The target was a type II toxin-antitoxin system toxin of the RelE/ParE family, from Cytophagales, or possibly one domain of it. Its site comprised a strand, neighbouring helical surfaces and adjoining loops, and the binder was a nanobody (VHH).

Target sequence: MGEGKLYKIVIARPATIRYQEHVLSYLYDNFTFERASRIDENIIKTASTLSSKPARGRREKYLLGAEEDFRFILHKETRYFEIKIIYYIKEKESTVYVTDFFPTRMDPQRIIDNQ

Starting nanobody: EVQLVESGGGVVQPGGSLRLSCAASGFTFSKYIMYWYRQAAGIERELIASINTGGSTDYVDSVKGRFTISRDNSENTMYLQMNSLRAEDTGLYYCASTSLEFYDDGGILVIYWGQGTLVTVSS

Structure prediction before any mutation:
Amino acid sequence: MGEGKLYKIVIARPATIRYQEHVLSYLYDNFTFERASRIDENIIKTASTLSSKPARGRREKYLLGAEEDFRFILHKETRYFEIKIIYYIKEKESTVYVTDFFPTRMDPQRIIDNQ
Amino acid sequence: EVQLVESGGGVVQPGGSLRLSCAASGFTFSKYIMYWYRQAAGIERELIASINTGGSTDYVDSVKGRFTISRDNSENTMYLQMNSLRAEDTGLYYCASTSLEFYDDGGILVIYWGQGTLVTVSS
Repeated sequence: MGEGKLYKIVIARPATIRYQEHVLSYLYDNFTFERASRIDENIIKTASTLSSKPARGRREKYLLGAEEDFRFILHKETRYFEIKIIYYIKEKESTVYVTDFFPTRMDPQRIIDNQ
Repeated sequence: EVQLVESGGGVVQPGGSLRLSCAASGFTFSKYIMYWYRQAAGIERELIASINTGGSTDYVDSVKGRFTISRDNSENTMYLQMNSLRAEDTGLYYCASTSLEFYDDGGILVIYWGQGTLVTVSS
């Protein structure tokens, strides 16, 4: 039977810092506690989908020269709040390394700087 | 040790109903996002429903209006009520939970899986 391969998901330190210091700060500054908490969990839910079919993500154009093949998927919460979840796949380890939770309204130079 | 144990699968005719249960142990259930996935033969697992810690739910279009996810935090149990079942709903149904844990040098998004319970919709 053709069963989909499942991947472990590791969050690299720059992604944890971006998430905790930028994403969560924005949510709790701009939404009620209940709504911010729900959006937080929705982003985690989107990230968890990378355990299956992680190669579906588009190539990240700002990182095309990098050693790893960086890809992203999008989490759209509202038309004003959208997160790129940036990652690469280590196929031999069956592992996805998430390297950024990048709010798409931020300066894209920060994607490069987060490496 | 974290355990997720599904039950309630079985054989049902088209148009029938089933209620699945997922009993959880080994973690603080009320603090976890819970999911139902299904897997038909030859197809990758697909997320079909989720329920956040505060009870907010989401569904894929193919099950909206027919399936209802719920949770009982006092019993550490998640449910999936499946109504108006169709042949294409046949498959192995998994419950899952997600934990994002941060450490000094990064984090891990751990997904716990149950063993699955089989649902067969046939005439």

All structures and binding effects here were computed, so experiments might show something different. Numbering runs sequentially along each chain and follows no antibody scheme. Each step made one mutation in the best binder so far, the incumbent, and was judged against it.

Step 1. Per the model, L100Q probably lowered affinity for the target sharply. In the incumbent, this CDR3 leucine lay against target I11 and I44, whereas the glutamine variant could not be placed with confidence. A polar amide was presumably a poor partner for these aliphatic side chains. L100 stayed.

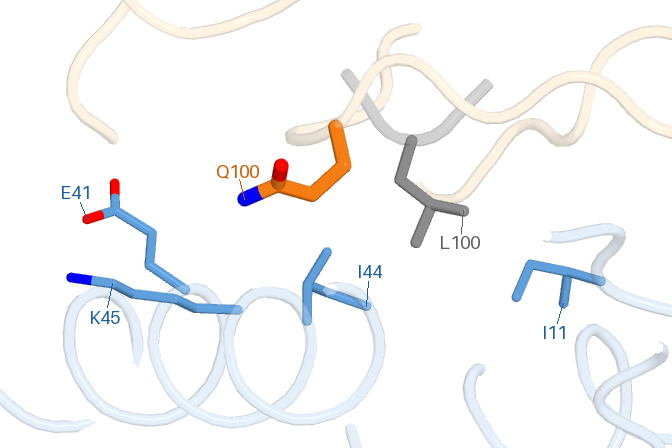
L100Q, with the old side chain in gray, the new one in orange and target I11, E41, I44 and K45 in blue. The close-ups each come from a single predicted structure, whose polar contacts are dashed; the text goes by what most predictions agree on, which may be fewer bonds.

Step 2. N52G: predicted binding improved over the incumbent. The CDR2 asparagine had rested against target E41 and hydrogen-bonded to target N42, while glycine only grazed E41. Losing contacts did not explain a gain, though glycine may have eased crowding or backbone strain. The N52G variant became the incumbent.

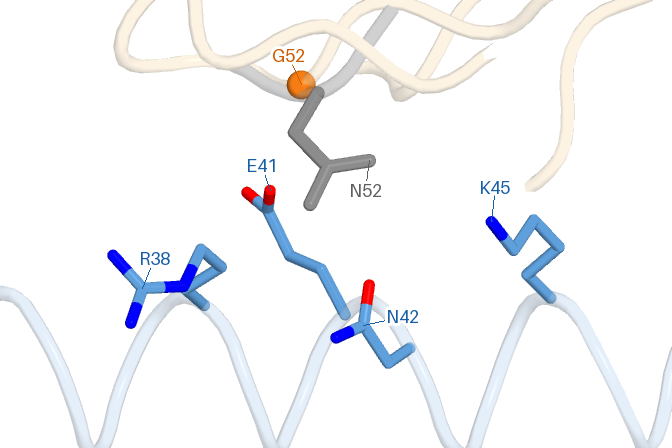
N52G beside target R38, E41, N42 and K45.

Step 3. Next came L109I, which helped binding in the model. Both residues at this CDR3 position made a backbone-to-backbone hydrogen bond with target I9 and packed against target I9, A47 and S48. Isoleucine also reached target I11, although binder W113 lost contact with target L6. Branching nearer the backbone seemed to suit this hydrophobic strand. L109I was carried forward with N52G.

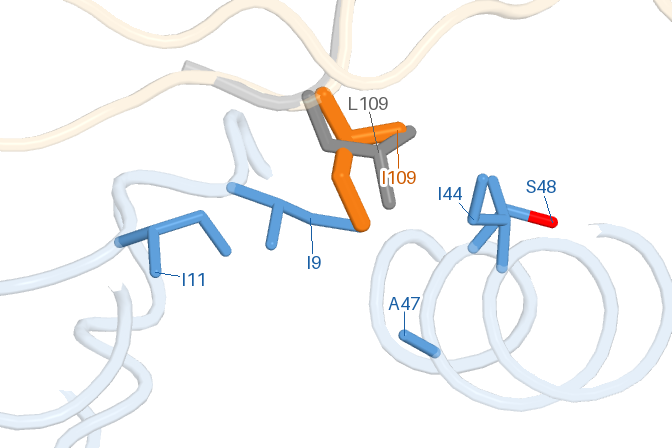
L109I among target I9, I11, I44, A47 and S48.

Step 4. The computed verdict on D104Y was much weaker binding. In the incumbent, this CDR3 aspartate only brushed target R13, yet with tyrosine no reliable arrangement of the complex emerged. So faint a contact hardly accounted for the loss; either the negative charge near the arginine or the smaller size may have mattered. D104 was kept.

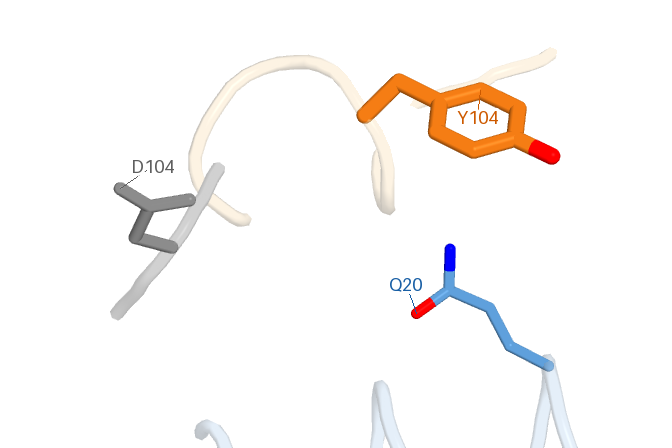
D104Y laid onto the earlier design's pose, with target Q20.

Step 5. With G107W, the predicted association seemed to hold. The backbone hydrogen bond from this CDR3 position to target I11 persisted, and the indole added packing against target I11, T16, Y19 and Q20. Binder R45 and W113 also gained contacts. However, binder I33 parted from target I44, binder L100 parted from target I11, and binder E44 lost its salt bridge to target K53. Gains and losses apparently cancelled, and the incumbent kept glycine.

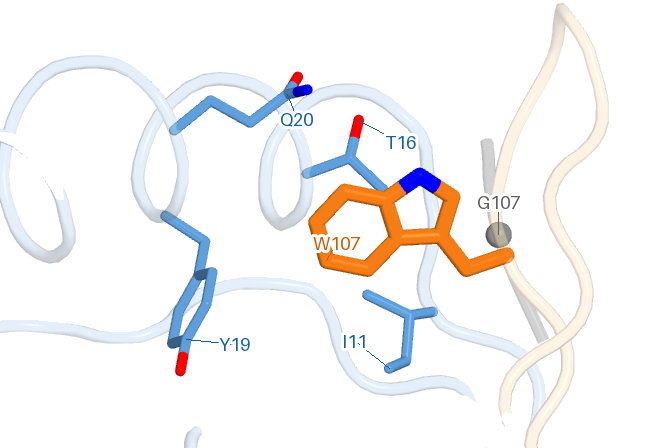
G107W with target I11, T16, Y19 and Q20.

Step 6. When G107Q was made, modelled binding went down steeply. Glutamine kept the backbone bond to target I11 and added a hydrogen bond to target T16, and binder W113 regained target L6. Binder I33, E44 and L100 suffered the same losses as with tryptophan, this time without a broad ring surface that might compensate. The mutation was dropped.

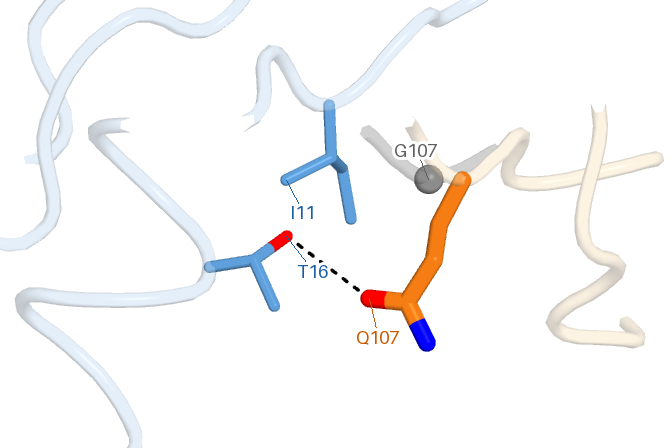
G107Q next to target I11 and T16.

Step 7. According to the model, T53Y probably reduced affinity. The CDR2 threonine had hydrogen-bonded to target E41 through both backbone and side chain. Tyrosine retained the backbone bond, leaned on E41 and bonded to target D40, while binder G54 gained a backbone bond to E41. These additions seemed not to replace the short hydroxyl's hold on the carboxylate, and T53 remained.

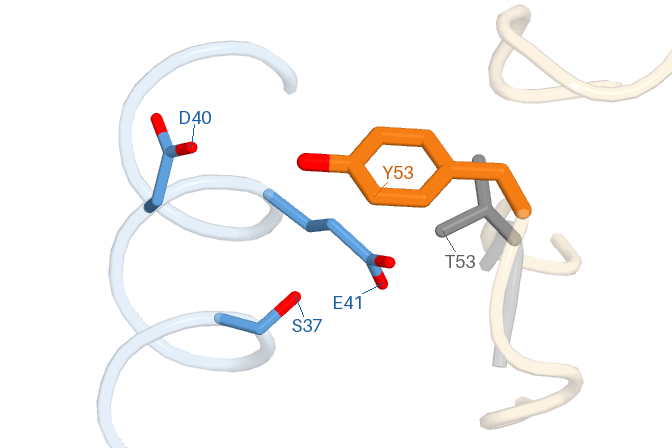
T53Y alongside target S37, D40 and E41.

Step 8. G107F: computed binding deteriorated relative to the incumbent. Phenylalanine preserved the backbone bond and settled against target I11, T16 and I44, and binder W113 again met target L6. But binder L100 lost target I11 and Y19, and binder I33 lost target I44. The ring appeared to compete for surface that the binder already covered. Glycine stayed.

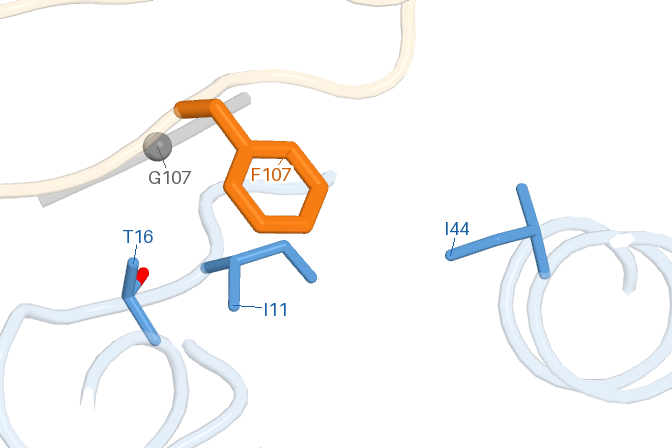
G107F with target I11, T16 and I44.

Step 9. S50W followed, and it badly hurt predicted binding. The CDR2 serine had hydrogen-bonded to target K45, and tryptophan exchanged that bond for packing against target N42 and K45. Elsewhere, binder W113 gained target L6, but binder E44 lost its salt bridge and binder L100 lost target Y19. A bulky ring was probably ill suited to this polar spot, and S50 was retained.

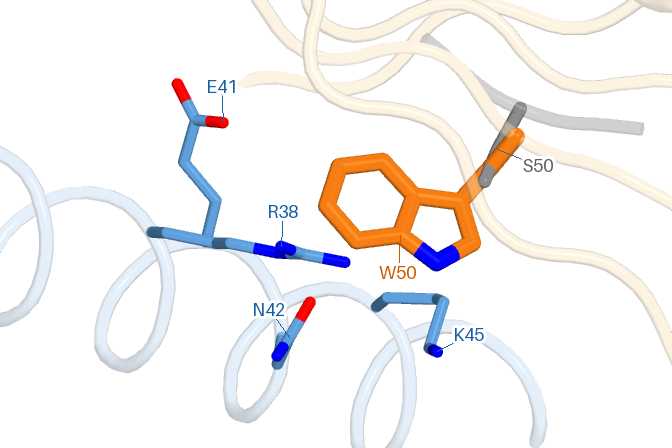
S50W near target R38, E41, N42 and K45.

Step 10. For I111S, the model's verdict was weaker binding. This CDR3 isoleucine lightly touched target I9, S48 and S51. Serine made no lasting contact, and binder L100 slipped away from target Y19. Even loose hydrophobic cover here may have helped to seat the loop. The incumbent was unchanged.

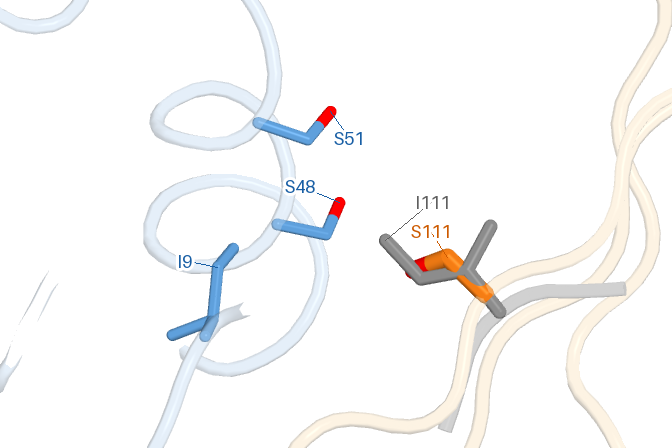
I111S beside target I9, S48 and S51.

Step 11. With T98S, the modelled association seemed to improve. Threonine at this CDR3 position had only skimmed target I44 and S48, whereas serine hydrogen-bonded to S48. Removing the methyl group plausibly let the hydroxyl turn toward its partner. Binder I111 now packed against target I9 and binder W113 against target L6, although the salt bridge from binder E44 to target K53 went. T98S joined N52G and L109I in the incumbent.

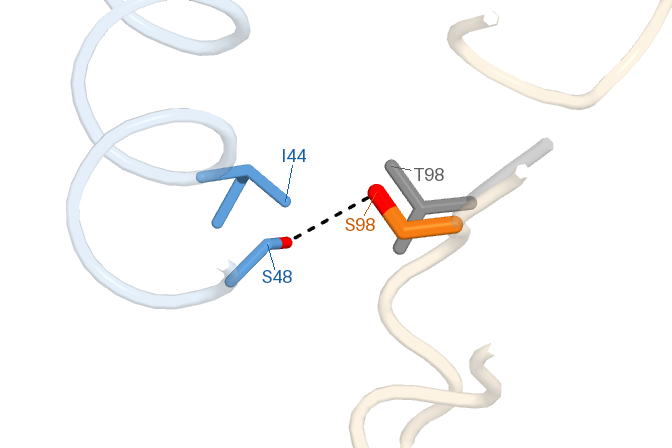
T98S with target I44 and S48.

Step 12. When the reversion I109L was made, predicted binding went down. Leucine kept the backbone bond to target I9 and the packing against target I9, I11 and A47, but lost target S48. Since leucine reached I11 this time, isoleucine's advantage in both comparisons more likely lay in overall fit than in that particular contact. I109 stayed.

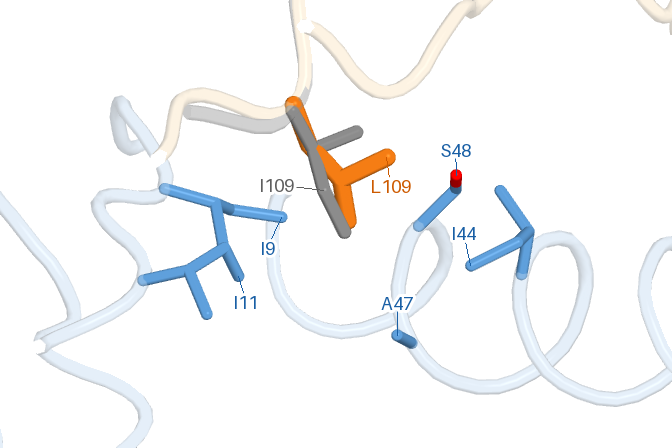
I109L among target I9, I11, I44, A47 and S48.

Step 13. Per the model, L100G probably caused a large drop in affinity. Leucine had spanned target I11, Y19 and I44, and without its side chain no trustworthy binding mode was found. Together with the glutamine result, this suggested that the patch needed nonpolar bulk. The incumbent kept L100.

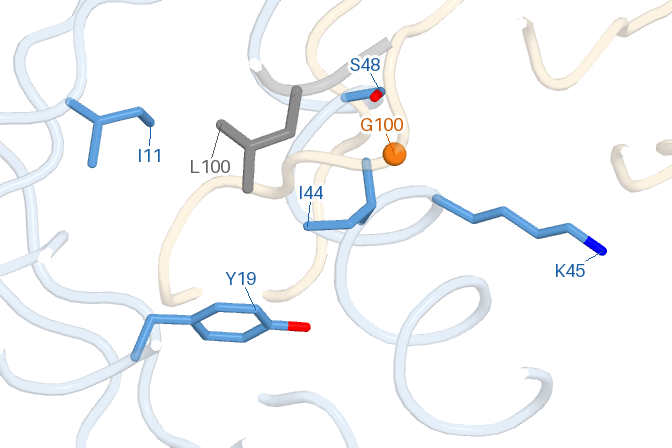
L100G laid onto the earlier design's pose, with target I11, Y19, I44, K45 and S48.

Step 14. G107V: predicted binding fell far below the incumbent's. Valine held the backbone bond and touched target I11 and T16, but binder I33 and L100 both lost target I44, and binder S98 lost its bond to target S48. Like the other side chains tried here, it seemed to buy local contact by unseating the surrounding interface. It was not carried forward.

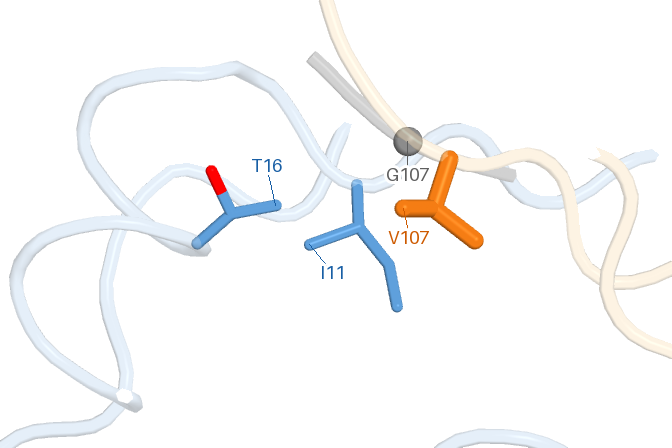
G107V next to target I11 and T16.

Step 15. Then came S50E, which greatly hurt binding in the model. Glutamate replaced serine's hydrogen bond to target K45 with packing and a salt bridge. However, the pose shifted: binder D58 lost its own salt bridge to K45, binder I33 left that lysine, and binder E44 left target K53. The longer acid apparently displaced an existing charge pair. Serine was kept.

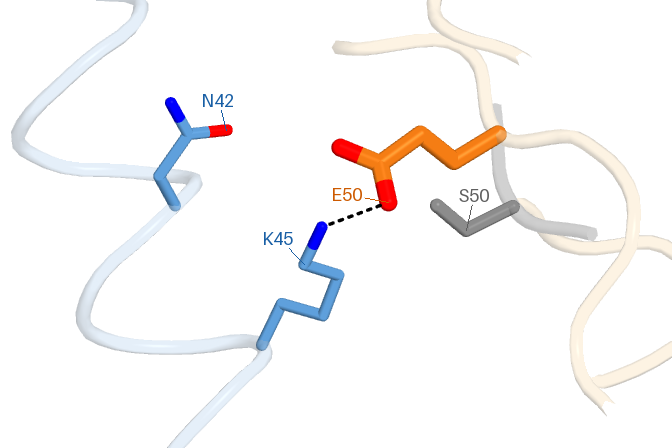
S50E with target N42 and K45.

Step 16. The predicted verdict on I33K was far worse binding. This CDR1 isoleucine had lain across target E41, I44 and K45, and the lysine variant gave no dependable pose. Lysine might have paired with E41, but it would also have put a charge beside hydrophobic I44 and like-charged K45, a plausible cause of the loss. I33 remained.

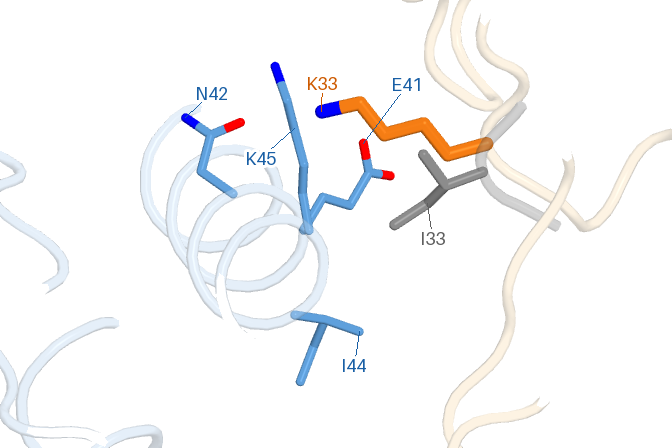
I33K near target E41, N42, I44 and K45.

Step 17. With the reversion G52N, the computed association seemed to deteriorate severely. Glycine had been in marginal contact with target E41 and K45, and asparagine merely grazed target R38 and E41, without its earlier bond to target N42. Binder I111 lost its packing against target I9, while binder E44 recovered its salt bridge. These changes did not explain the size of the effect, but its direction agreed with step 2. G52 stayed.

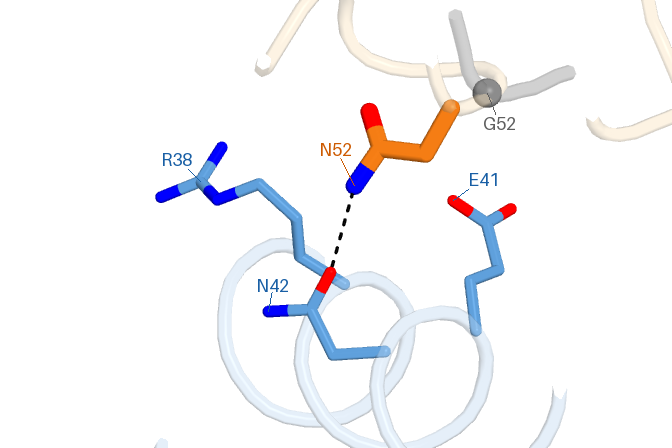
G52N beside target R38, E41 and N42.

Step 18. When I111L was made, modelled binding went down. Isoleucine had packed against target I9, whereas leucine made only glancing contact with target S48 and S51. As serine had also fared worse, the position seemed to depend on shape as well as hydrophobicity. The incumbent stood.

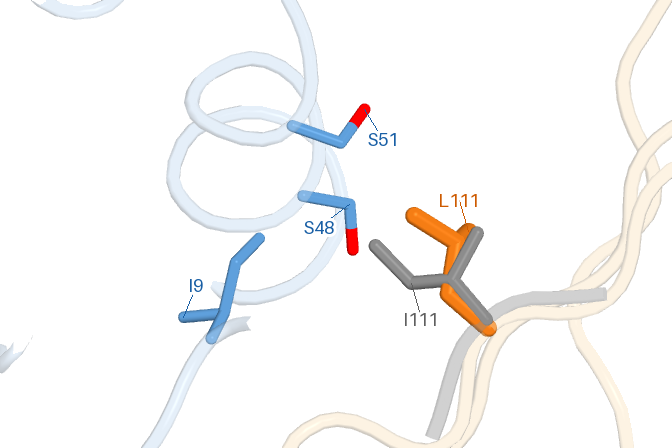
I111L with target I9, S48 and S51.

The best design overall carried N52G, T98S and L109I. It was predicted to bind far better than the starting nanobody, and its interface was modelled with confidence.

Final sequence: EVQLVESGGGVVQPGGSLRLSCAASGFTFSKYIMYWYRQAAGIERELIASIGTGGSTDYVDSVKGRFTISRDNSENTMYLQMNSLRAEDTGLYYCASSSLEFYDDGGIIVIYWGQGTLVTVSS

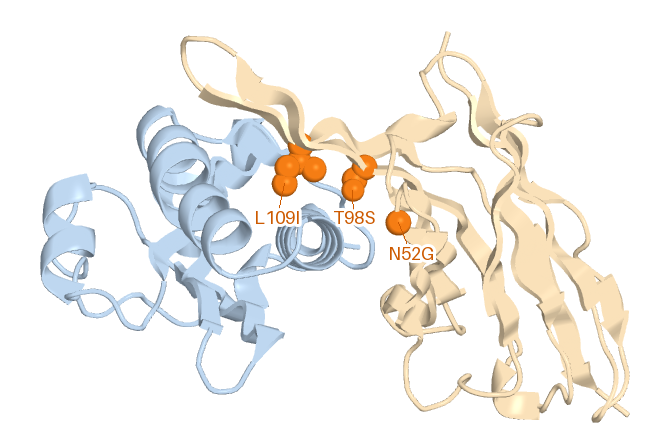
The whole final complex, with the target in pale blue, the binder in pale orange and the side chains that differ from the start as orange spheres.

Against this target, the predictions favored a CDR3 that paired with the target strand, with binder G107 and I109 bonding through their backbones to target I11 and I9 respectively. Hydrophobic side chains surrounded that pairing. Binder L100 covered target I11, Y19 and I44, binder I33 lay across the adjacent helix, and isoleucine was preferred to leucine at binder positions 109 and 111. Binder F102 packed against target T16 and Q20, and binder framework residues R45 and W113 against target L6, but these were never varied.

Along the helix, the predictions favored small residues: binder T53 bonding to target E41, binder S98 to target S48, and binder S50 to target K45, which also paired with binder D58. Glycine was preferred to asparagine at binder position 52, and aspartate to tyrosine at 104, for reasons the contacts left open.

The changes to avoid, per the model, were polarity or charge in place of the hydrophobic anchors, removal of the binder's L100 side chain, and larger residues at binder positions 50 and 53. No side chain tried at binder position 107 beat glycine, and only tryptophan matched it. A new hydrogen bond, salt bridge or aromatic contact often brought no predicted benefit when it cost interactions already in place.